# Nanobody mutations against a DUF35 domain protein

The target is a DUF35 domain-containing protein from Ramlibacter henchirensis, possibly a single domain of it.

Target sequence: MQQPTPPKASVARVDAGAPQRPAYACSHCQACGFNNFPPADVCPKCWSEKAELQDLSSQGVLYSYTTIGSADALQYVGYVDLPENVRVFGLLNTKQAPVCGVPVTLSAVRAPGSGPCFVFDLTARQGA

Starting nanobody, numbered sequentially along the chain: EVQLVESGGGLVQAGGSLRLSCVASGISFNSFFMAWYRQPPGNERDWVATIKLDKTYYADSVKGRFTVSRDNAKNTLYLQMNSLEPEDTATYYCWDFLRDIWGQGTLVTVSS

Structure prediction before any mutation:
Amino acid sequence: MQQPTPPKASVARVDAGAPQRPAYACSHCQACGFNNFPPADVCPKCWSEKAELQDLSSQGVLYSYTTIGSADALQYVGYVDLPENVRVFGLLNTKQAPVCGVPVTLSAVRAPGSGPCFVFDLTARQGA
Amino acid sequence: EVQLVESGGGLVQAGGSLRLSCVASGISFNSFFMAWYRQPPGNERDWVATIKLDKTYYADSVKGRFTVSRDNAKNTLYLQMNSLEPEDTATYYCWDFLRDIWGQGTLVTVSS
Repeated sequence: MQQPTPPKASVARVDAGAPQRPAYACSHCQACGFNNFPPADVCPKCWSEKAELQDLSSQGVLYSYTTIGSADALQYVGYVDLPENVRVFGLLNTKQAPVCGVPVTLSAVRAPGSGPCFVFDLTARQGA
Repeated sequence: EVQLVESGGGLVQAGGSLRLSCVASGISFNSFFMAWYRQPPGNERDWVATIKLDKTYYADSVKGRFTVSRDNAKNTLYLQMNSLEPEDTATYYCWDFLRDIWGQGTLVTVSS
């Protein structure tokens, strides 16, 4: 059985009344190349209206994290830097404190709810 | 088509040094996010180092001994490995975050 994969084009099947999962995408400015997350219709750098949606890489680098929850149910959340030069907030699916700089992989995109919509797994062991 | 080719591996005695290279082939390769991994014989692939723009990060087991660097003009990623230990024996891979591609690896064997 496949684990949740990086964003699929047909993941969202919209039921009436159900929250929709957010797109894992940035806006890419066709005039200056600036990428903005979350996507914007007007480029915040050059004001061009020629921005298009661009899917984001599933792979990124952990920039920072913090913990939420109680001592016996800690969850890690943090910011992930992506090669498209955007930063995404998400849940870090790990039981131990991650190391900043470690590669992470998008494993799920969840509907809005009690936590972050984007979930990242560690790409490989951290060596400890 | 973009490919990564690692080189510089070989047999070295403990305490020695090696410099690994990862050359990207293919035009228009401009990746600012790259990593080194290693796979010891019979084991899972471990993270070694990340270079993100001008920032570098290292696994605890190699910090202070290994240095990752990049020459963008040559599309080459380097891993300088000093004070090598037998536990560093592995096949070393470079990895490009943007394209999610791996090289074929280069074997490093550290003898006691």

All structures and outcomes here are computed rather than measured, so real binding may differ.

## L98N

In the nanobody's CDR3, L98 rests against target P83. With asparagine there, the candidate ranks worse than its parent, the best design so far. The model cannot place it reliably, perhaps because a polar amide is a poor partner for the proline ring.

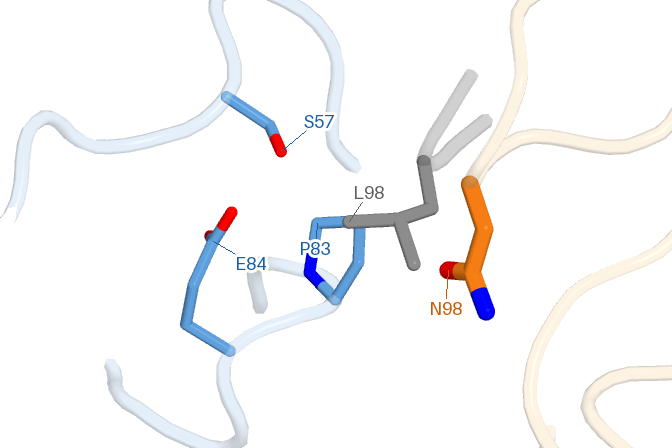
L98N near target S57, P83 and E84, with the old side chain gray, the new one orange and target residues blue. Dashes in these pictures mark polar contacts in a single prediction; the description keeps to bonds found in a majority of the models.

## L98S

The same leucine beside target P83 becomes serine. This candidate ranks better and becomes the parent. S98 still touches P83, and nanobody W95 gains contact with target T123. Since serine succeeds where asparagine does not, small size may matter more here than polarity.

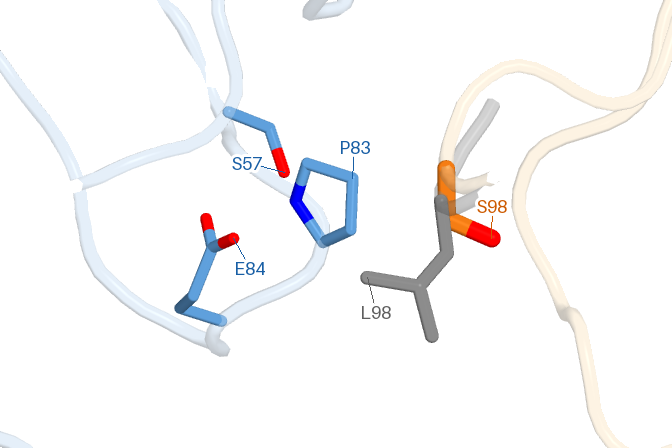
L98S with target S57, P83 and E84.

## T50I/A59V/D100H

In CDR2, T50 lies against target V61 and hydrogen-bonds to the target's G101 backbone, while A59 has no consistent partner. CDR3's D100 grazes target Q59. The combination is predicted to be very harmful, leaving no dependable pose. Isoleucine lacks threonine's hydrogen-bonding hydroxyl, a plausible cause that this triple mutation cannot isolate.

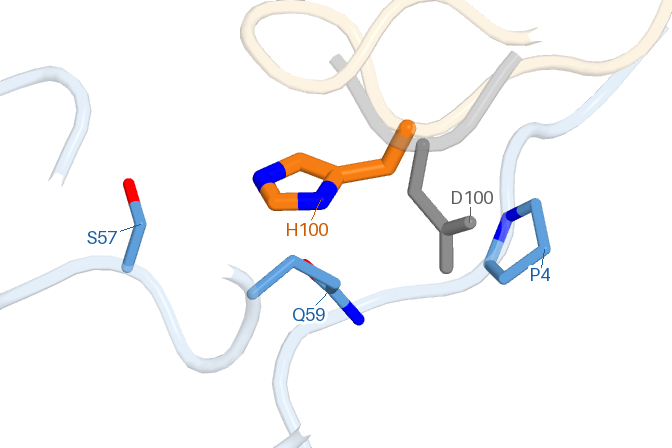
D100H overlaid on the parent's pose, near target P4, S57 and Q59.

## F33L

CDR1's F33 covers target V61, D81, L82 and P83. Leucine makes the modelled interaction much weaker, and no convincing arrangement emerges. With this parent's other residues, the smaller side chain may fill the largely nonpolar patch inadequately.

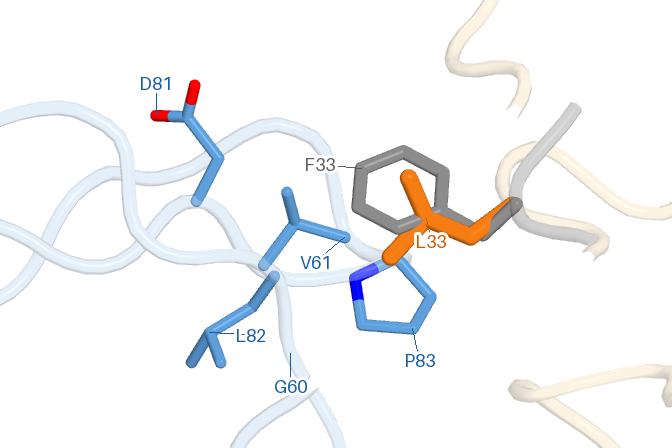
F33L with target G60, V61, D81, L82 and P83.

## K52L/K55Q/S98L

CDR2's K52 touches target V61 and forms a salt bridge with target D81, but also sits near the like-charged target R87. Nanobody K55 has no stable contact, and S98 meets target P83. The candidate is far inferior by the score, with an uncertain pose. Leucine at 52 offers D81 no polar partner, which may add to the cost of undoing L98S.

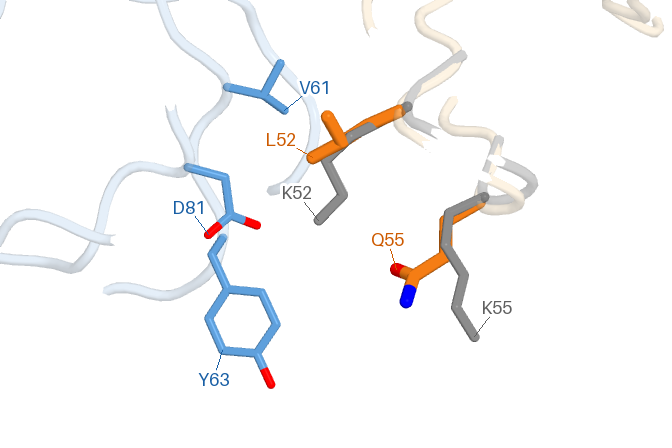
K52L and K55Q overlaid on the parent's pose, near target V61, Y63 and D81.

## A35Y/T50L/D100Y

Nanobody A35 and D100 only brush target P103 and Q59, respectively, while T50 contacts target V61 and bonds to G101. The modelled interface deteriorates sharply, and no reliable pose remains. Two bulky tyrosines could crowd the surface, and leucine cannot supply T50's hydrogen bond.

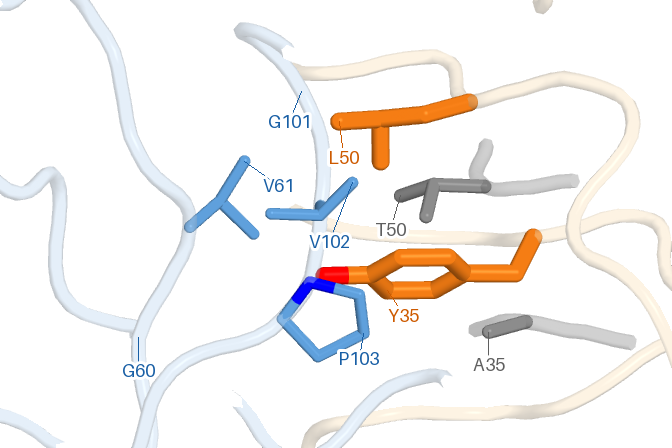
T50L and A35Y with target G60, V61, G101, V102 and P103.

## A59S

Nanobody A59 makes no lasting contact with the target. Serine is predicted to be harmless, ranking about level with the parent, which is retained. S59 finds no steady partner either, so its hydroxyl apparently has little to contribute.

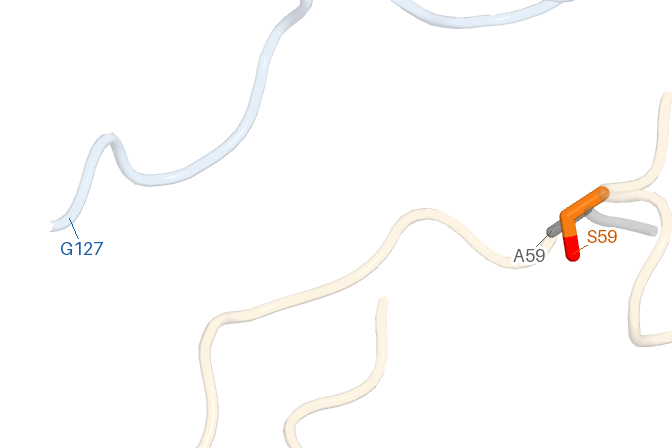
A59S with target G127.

## F33D

Aspartate replaces the nanobody phenylalanine that spans target V61, D81, L82 and P83. The candidate ranks far worse and cannot be placed with confidence. The mutation probably sacrifices nonpolar contact while bringing a negative charge near target D81.

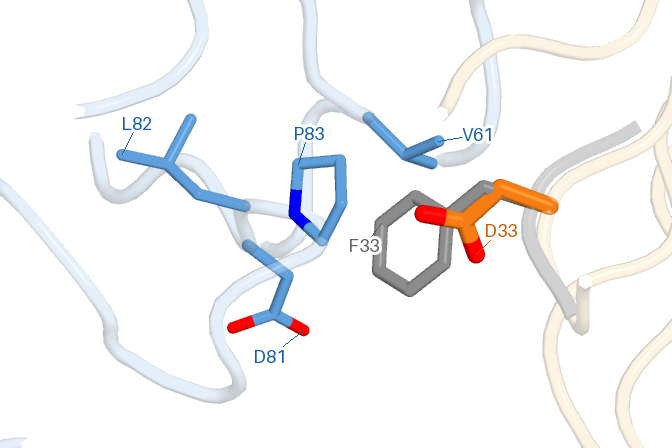
F33D with target V61, D81, L82 and P83.

## F33L/K52N/K55Q

This candidate changes F33, over the target's V61 and P83 patch, together with K52, the partner of target D81, and the unengaged K55. The modelled interface improves, making this the new parent.

The pose shifts. L33 contacts target G60, V61, L82 and P83, N52 hydrogen-bonds to D81, and Q55 skims Y63. In the framework, Y37 trades contact with target A124 for hydrogen bonds to Q126 and the T123 backbone. Nanobody W47 loses its backbone bond to target R125, and W95 leaves target T123.

F33L alone is very harmful in the model, so its effect depends on the accompanying mutations. Neutral N52 may satisfy D81 without repelling R87, but no single mutation can take the credit.

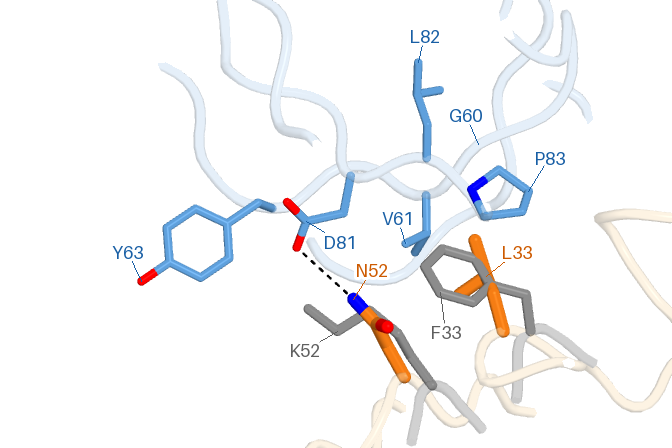
F33L and K52N with target G60, V61, Y63, D81, L82 and P83.

## W95H

CDR3's W95 lies against target Q59. With histidine, the modelled interaction gets stronger, and the mutation is carried forward. H95 hardly reaches Q59, but nanobody F97 gains contact with target V61 and P83, and T50 with target G101. Y37's two hydrogen bonds and S98's close contact with P83 are lost. The smaller ring may let its neighbours settle closer to the target.

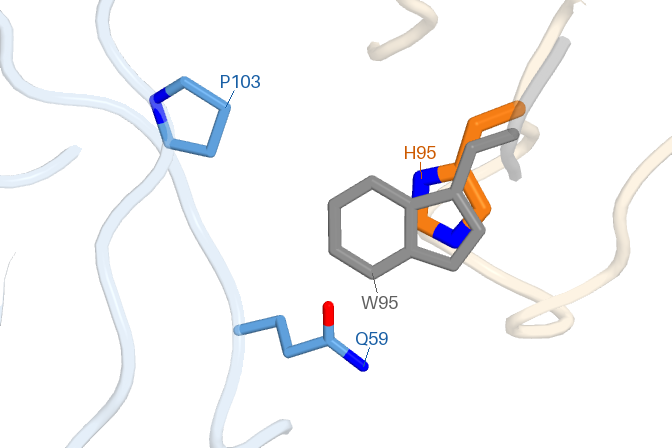
W95H with target Q59 and P103.

## L33E/N52I/S98L

Nanobody L33 covers target V61, L82 and P83, N52 bonds to target D81, and S98 now only grazes P83. The candidate is greatly inferior by the score and has no trustworthy pose. A charge on the nonpolar patch and the loss of D81's partner are both plausible causes.

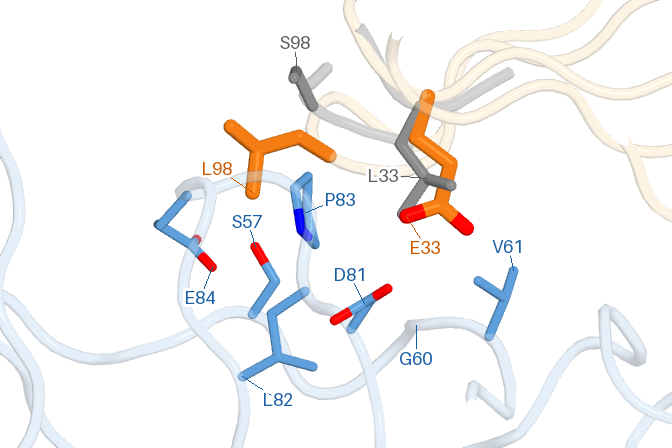
L33E and S98L overlaid on the parent's pose, near target V61, D81, L82 and P83.

## T50Y/H95N/D100Q

Nanobody T50 contacts target V61 and bonds to G101. H95 brushes target Q59, to which D100 now hydrogen-bonds. These mutations rank far worse, with the placement unresolved. Tyrosine may be too large for threonine's site, though the CDR3 mutations could also contribute.

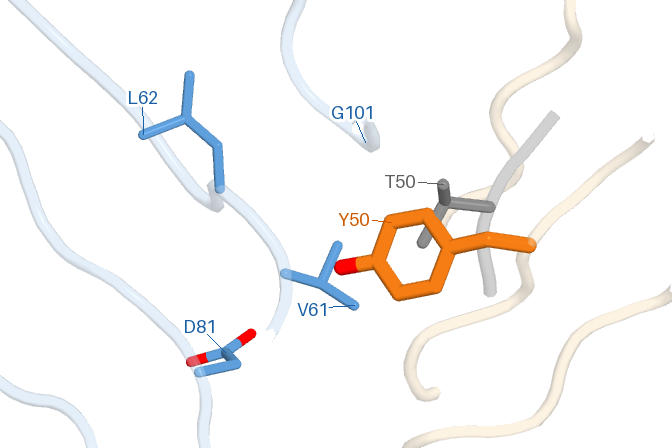
T50Y with target V61, L62, D81 and G101.

## F97N

CDR3's F97 reaches across target Q59, G60, V61, P83 and P103. Asparagine is predicted to be severely harmful, and the model settles on no clear pose. A short polar side chain probably cannot replace a ring spanning this mostly nonpolar surface.

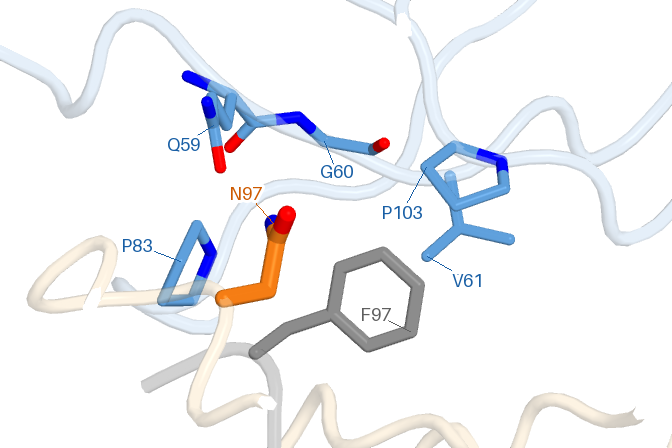
F97N with target Q59, G60, V61, P83 and P103.

## N52K/Y57M/D100Q

Nanobody N52 and D100 hydrogen-bond to target D81 and Q59, respectively, and CDR2's Y57 rests on target C100 and G101. The modelled interaction gets weaker, so the parent stays.

K52 restores the salt bridge with D81 but again approaches target R87. M57 keeps tyrosine's partners, while Q100 loses the bond to Q59. Nanobody F32 gains contact with target P83 and N85, but the backbone bonds from nanobody R45 and W47 to target Q126 and A124 disappear. The lost bonds and nearby like charge may outweigh the gains.

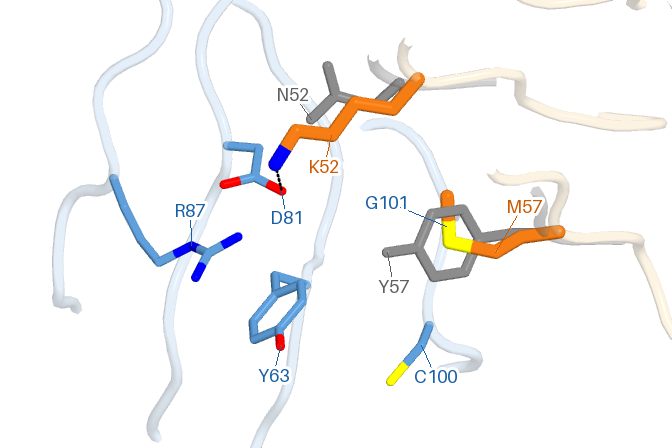
Y57M and N52K with target Y63, D81, R87, C100 and G101.

## N52Y/F97W/D100S

The mutations replace nanobody N52 and D100, bonded to target D81 and Q59, and F97, which spans the surface around target V61. The candidate ranks far worse and adopts a different pose.

Y52 occupies the target's G60, V61, L82 and P83 patch and bonds to the D81 and L82 backbone. W97 lies against target P103, V104, T123 and A124 with a backbone bond to Q59, and S100 pairs its backbone with target G127. The larger rings may not fit the parent's arrangement, and the new contacts apparently do not compensate.

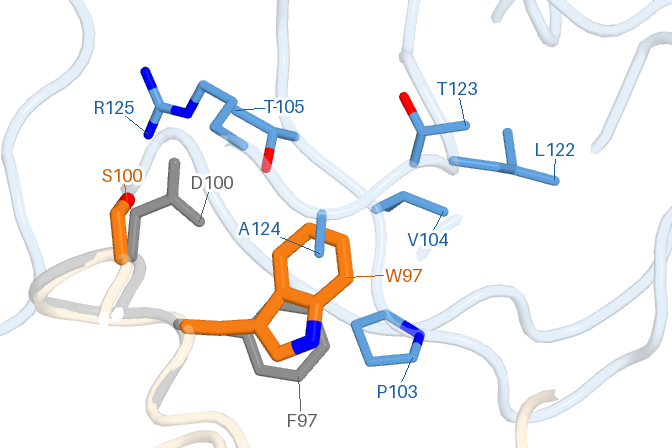
F97W and D100S with the parent overlaid on the candidate's pose, near target P103, V104, T123 and A124.

## L33S/T50W/N52L

Nanobody L33 and T50 both touch target V61, while T50 and N52 bond to target G101 and D81, respectively. The modelled interface deteriorates badly, without a credible pose. Reduced nonpolar cover, tryptophan's bulk and the removal of two hydrogen-bonding groups could each contribute.

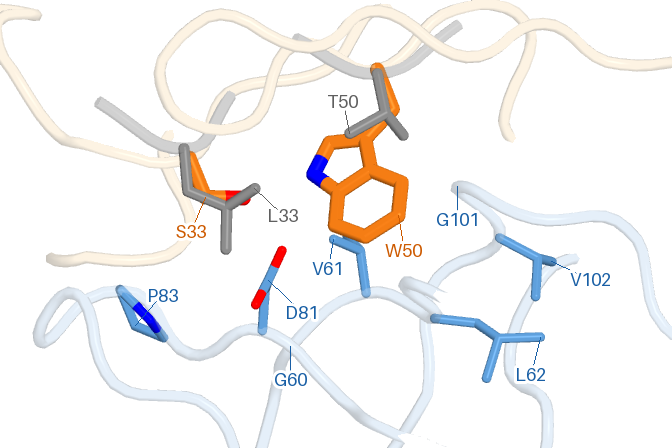
T50W and L33S overlaid on the parent's pose, near target V61, D81, P83 and G101.

## T50N/H95L/D100N

Nanobody T50 bonds to the target's G101 backbone, H95 lightly touches target Q59, and D100 bonds to that same glutamine. The candidate is far inferior by the score, and its position is uncertain. Both asparagines could still form hydrogen bonds, so the earlier contacts give no clear explanation.

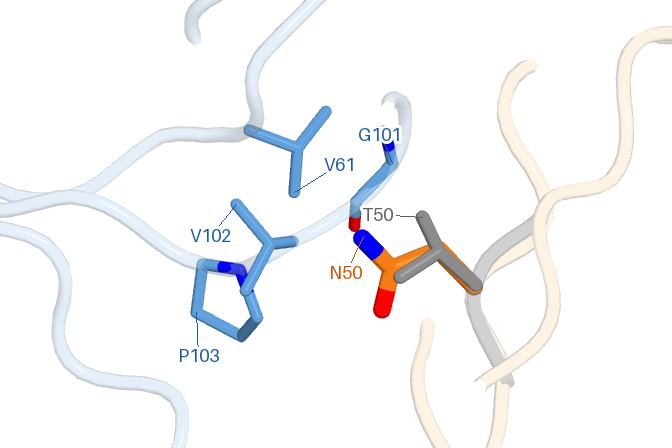
T50N overlaid on the parent's pose, near target V61, G101, V102 and P103.

## T50P/Y57K/Y58R

In CDR2, T50 contacts target V61 and G101, Y57 lies on target C100 and G101, and Y58 skims target V99. The modelled interaction becomes much weaker, with no reliable pose. Proline may distort the nanobody's strand, while two charged side chains may suit this uncharged patch poorly.

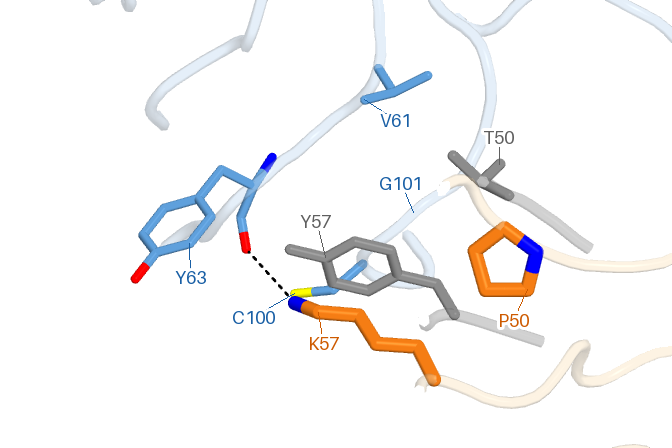
T50P and Y57K with target V61, Y63, C100 and G101.

## The final design and what the predictions favor

The best design carries F33L/K52N/K55Q/W95H/L98S. It ranks far better than the start and has a confidently predicted interface.

Final sequence: EVQLVESGGGLVQAGGSLRLSCVASGISFNSFLMAWYRQPPGNERDWVATINLDQTYYADSVKGRFTVSRDNAKNTLYLQMNSLEPEDTATYYCHDFSRDIWGQGTLVTVSS

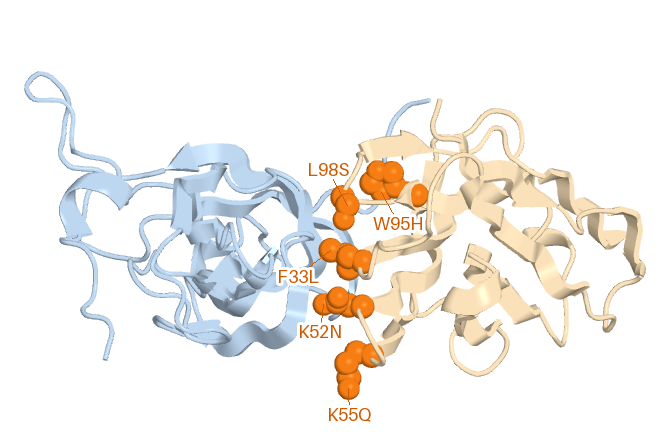
The final complex, with the target pale blue, the nanobody pale orange and side chains that differ from the start as orange spheres.

The predictions favor nonpolar cover for target V61, L82, P83 and P103, supplied by nanobody positions 33 and 97. Phenylalanine suits 97, while leucine at 33 is favored only in the background carrying N52 and Q55. The modest side chains of H95 and S98 are preferred to the original bulky ones.

Polar contacts surround this core: nanobody T50 bonds to the target's G101 backbone, N52 to D81, and D100 to Q59. Every candidate replacing T50 ranks far worse, although each also carries other mutations.

The framework matters in the model too, though its contact residues remain untested. Nanobody W47 and Y37, with CDR2's Y57, cover the target's V99 to P103 stretch. Nanobody D46 forms a salt bridge with target R125, and R45 and W47 pair their backbones with target Q126 and A124.

The predictions argue against acidic residues at nanobody position 33 and asparagine at 97 or 98. Less directly, they disfavor bulky residues at 50 and hydrophobic ones at 52, where a neutral hydrogen-bond donor appears the best match for the target's neighbouring D81 and R87.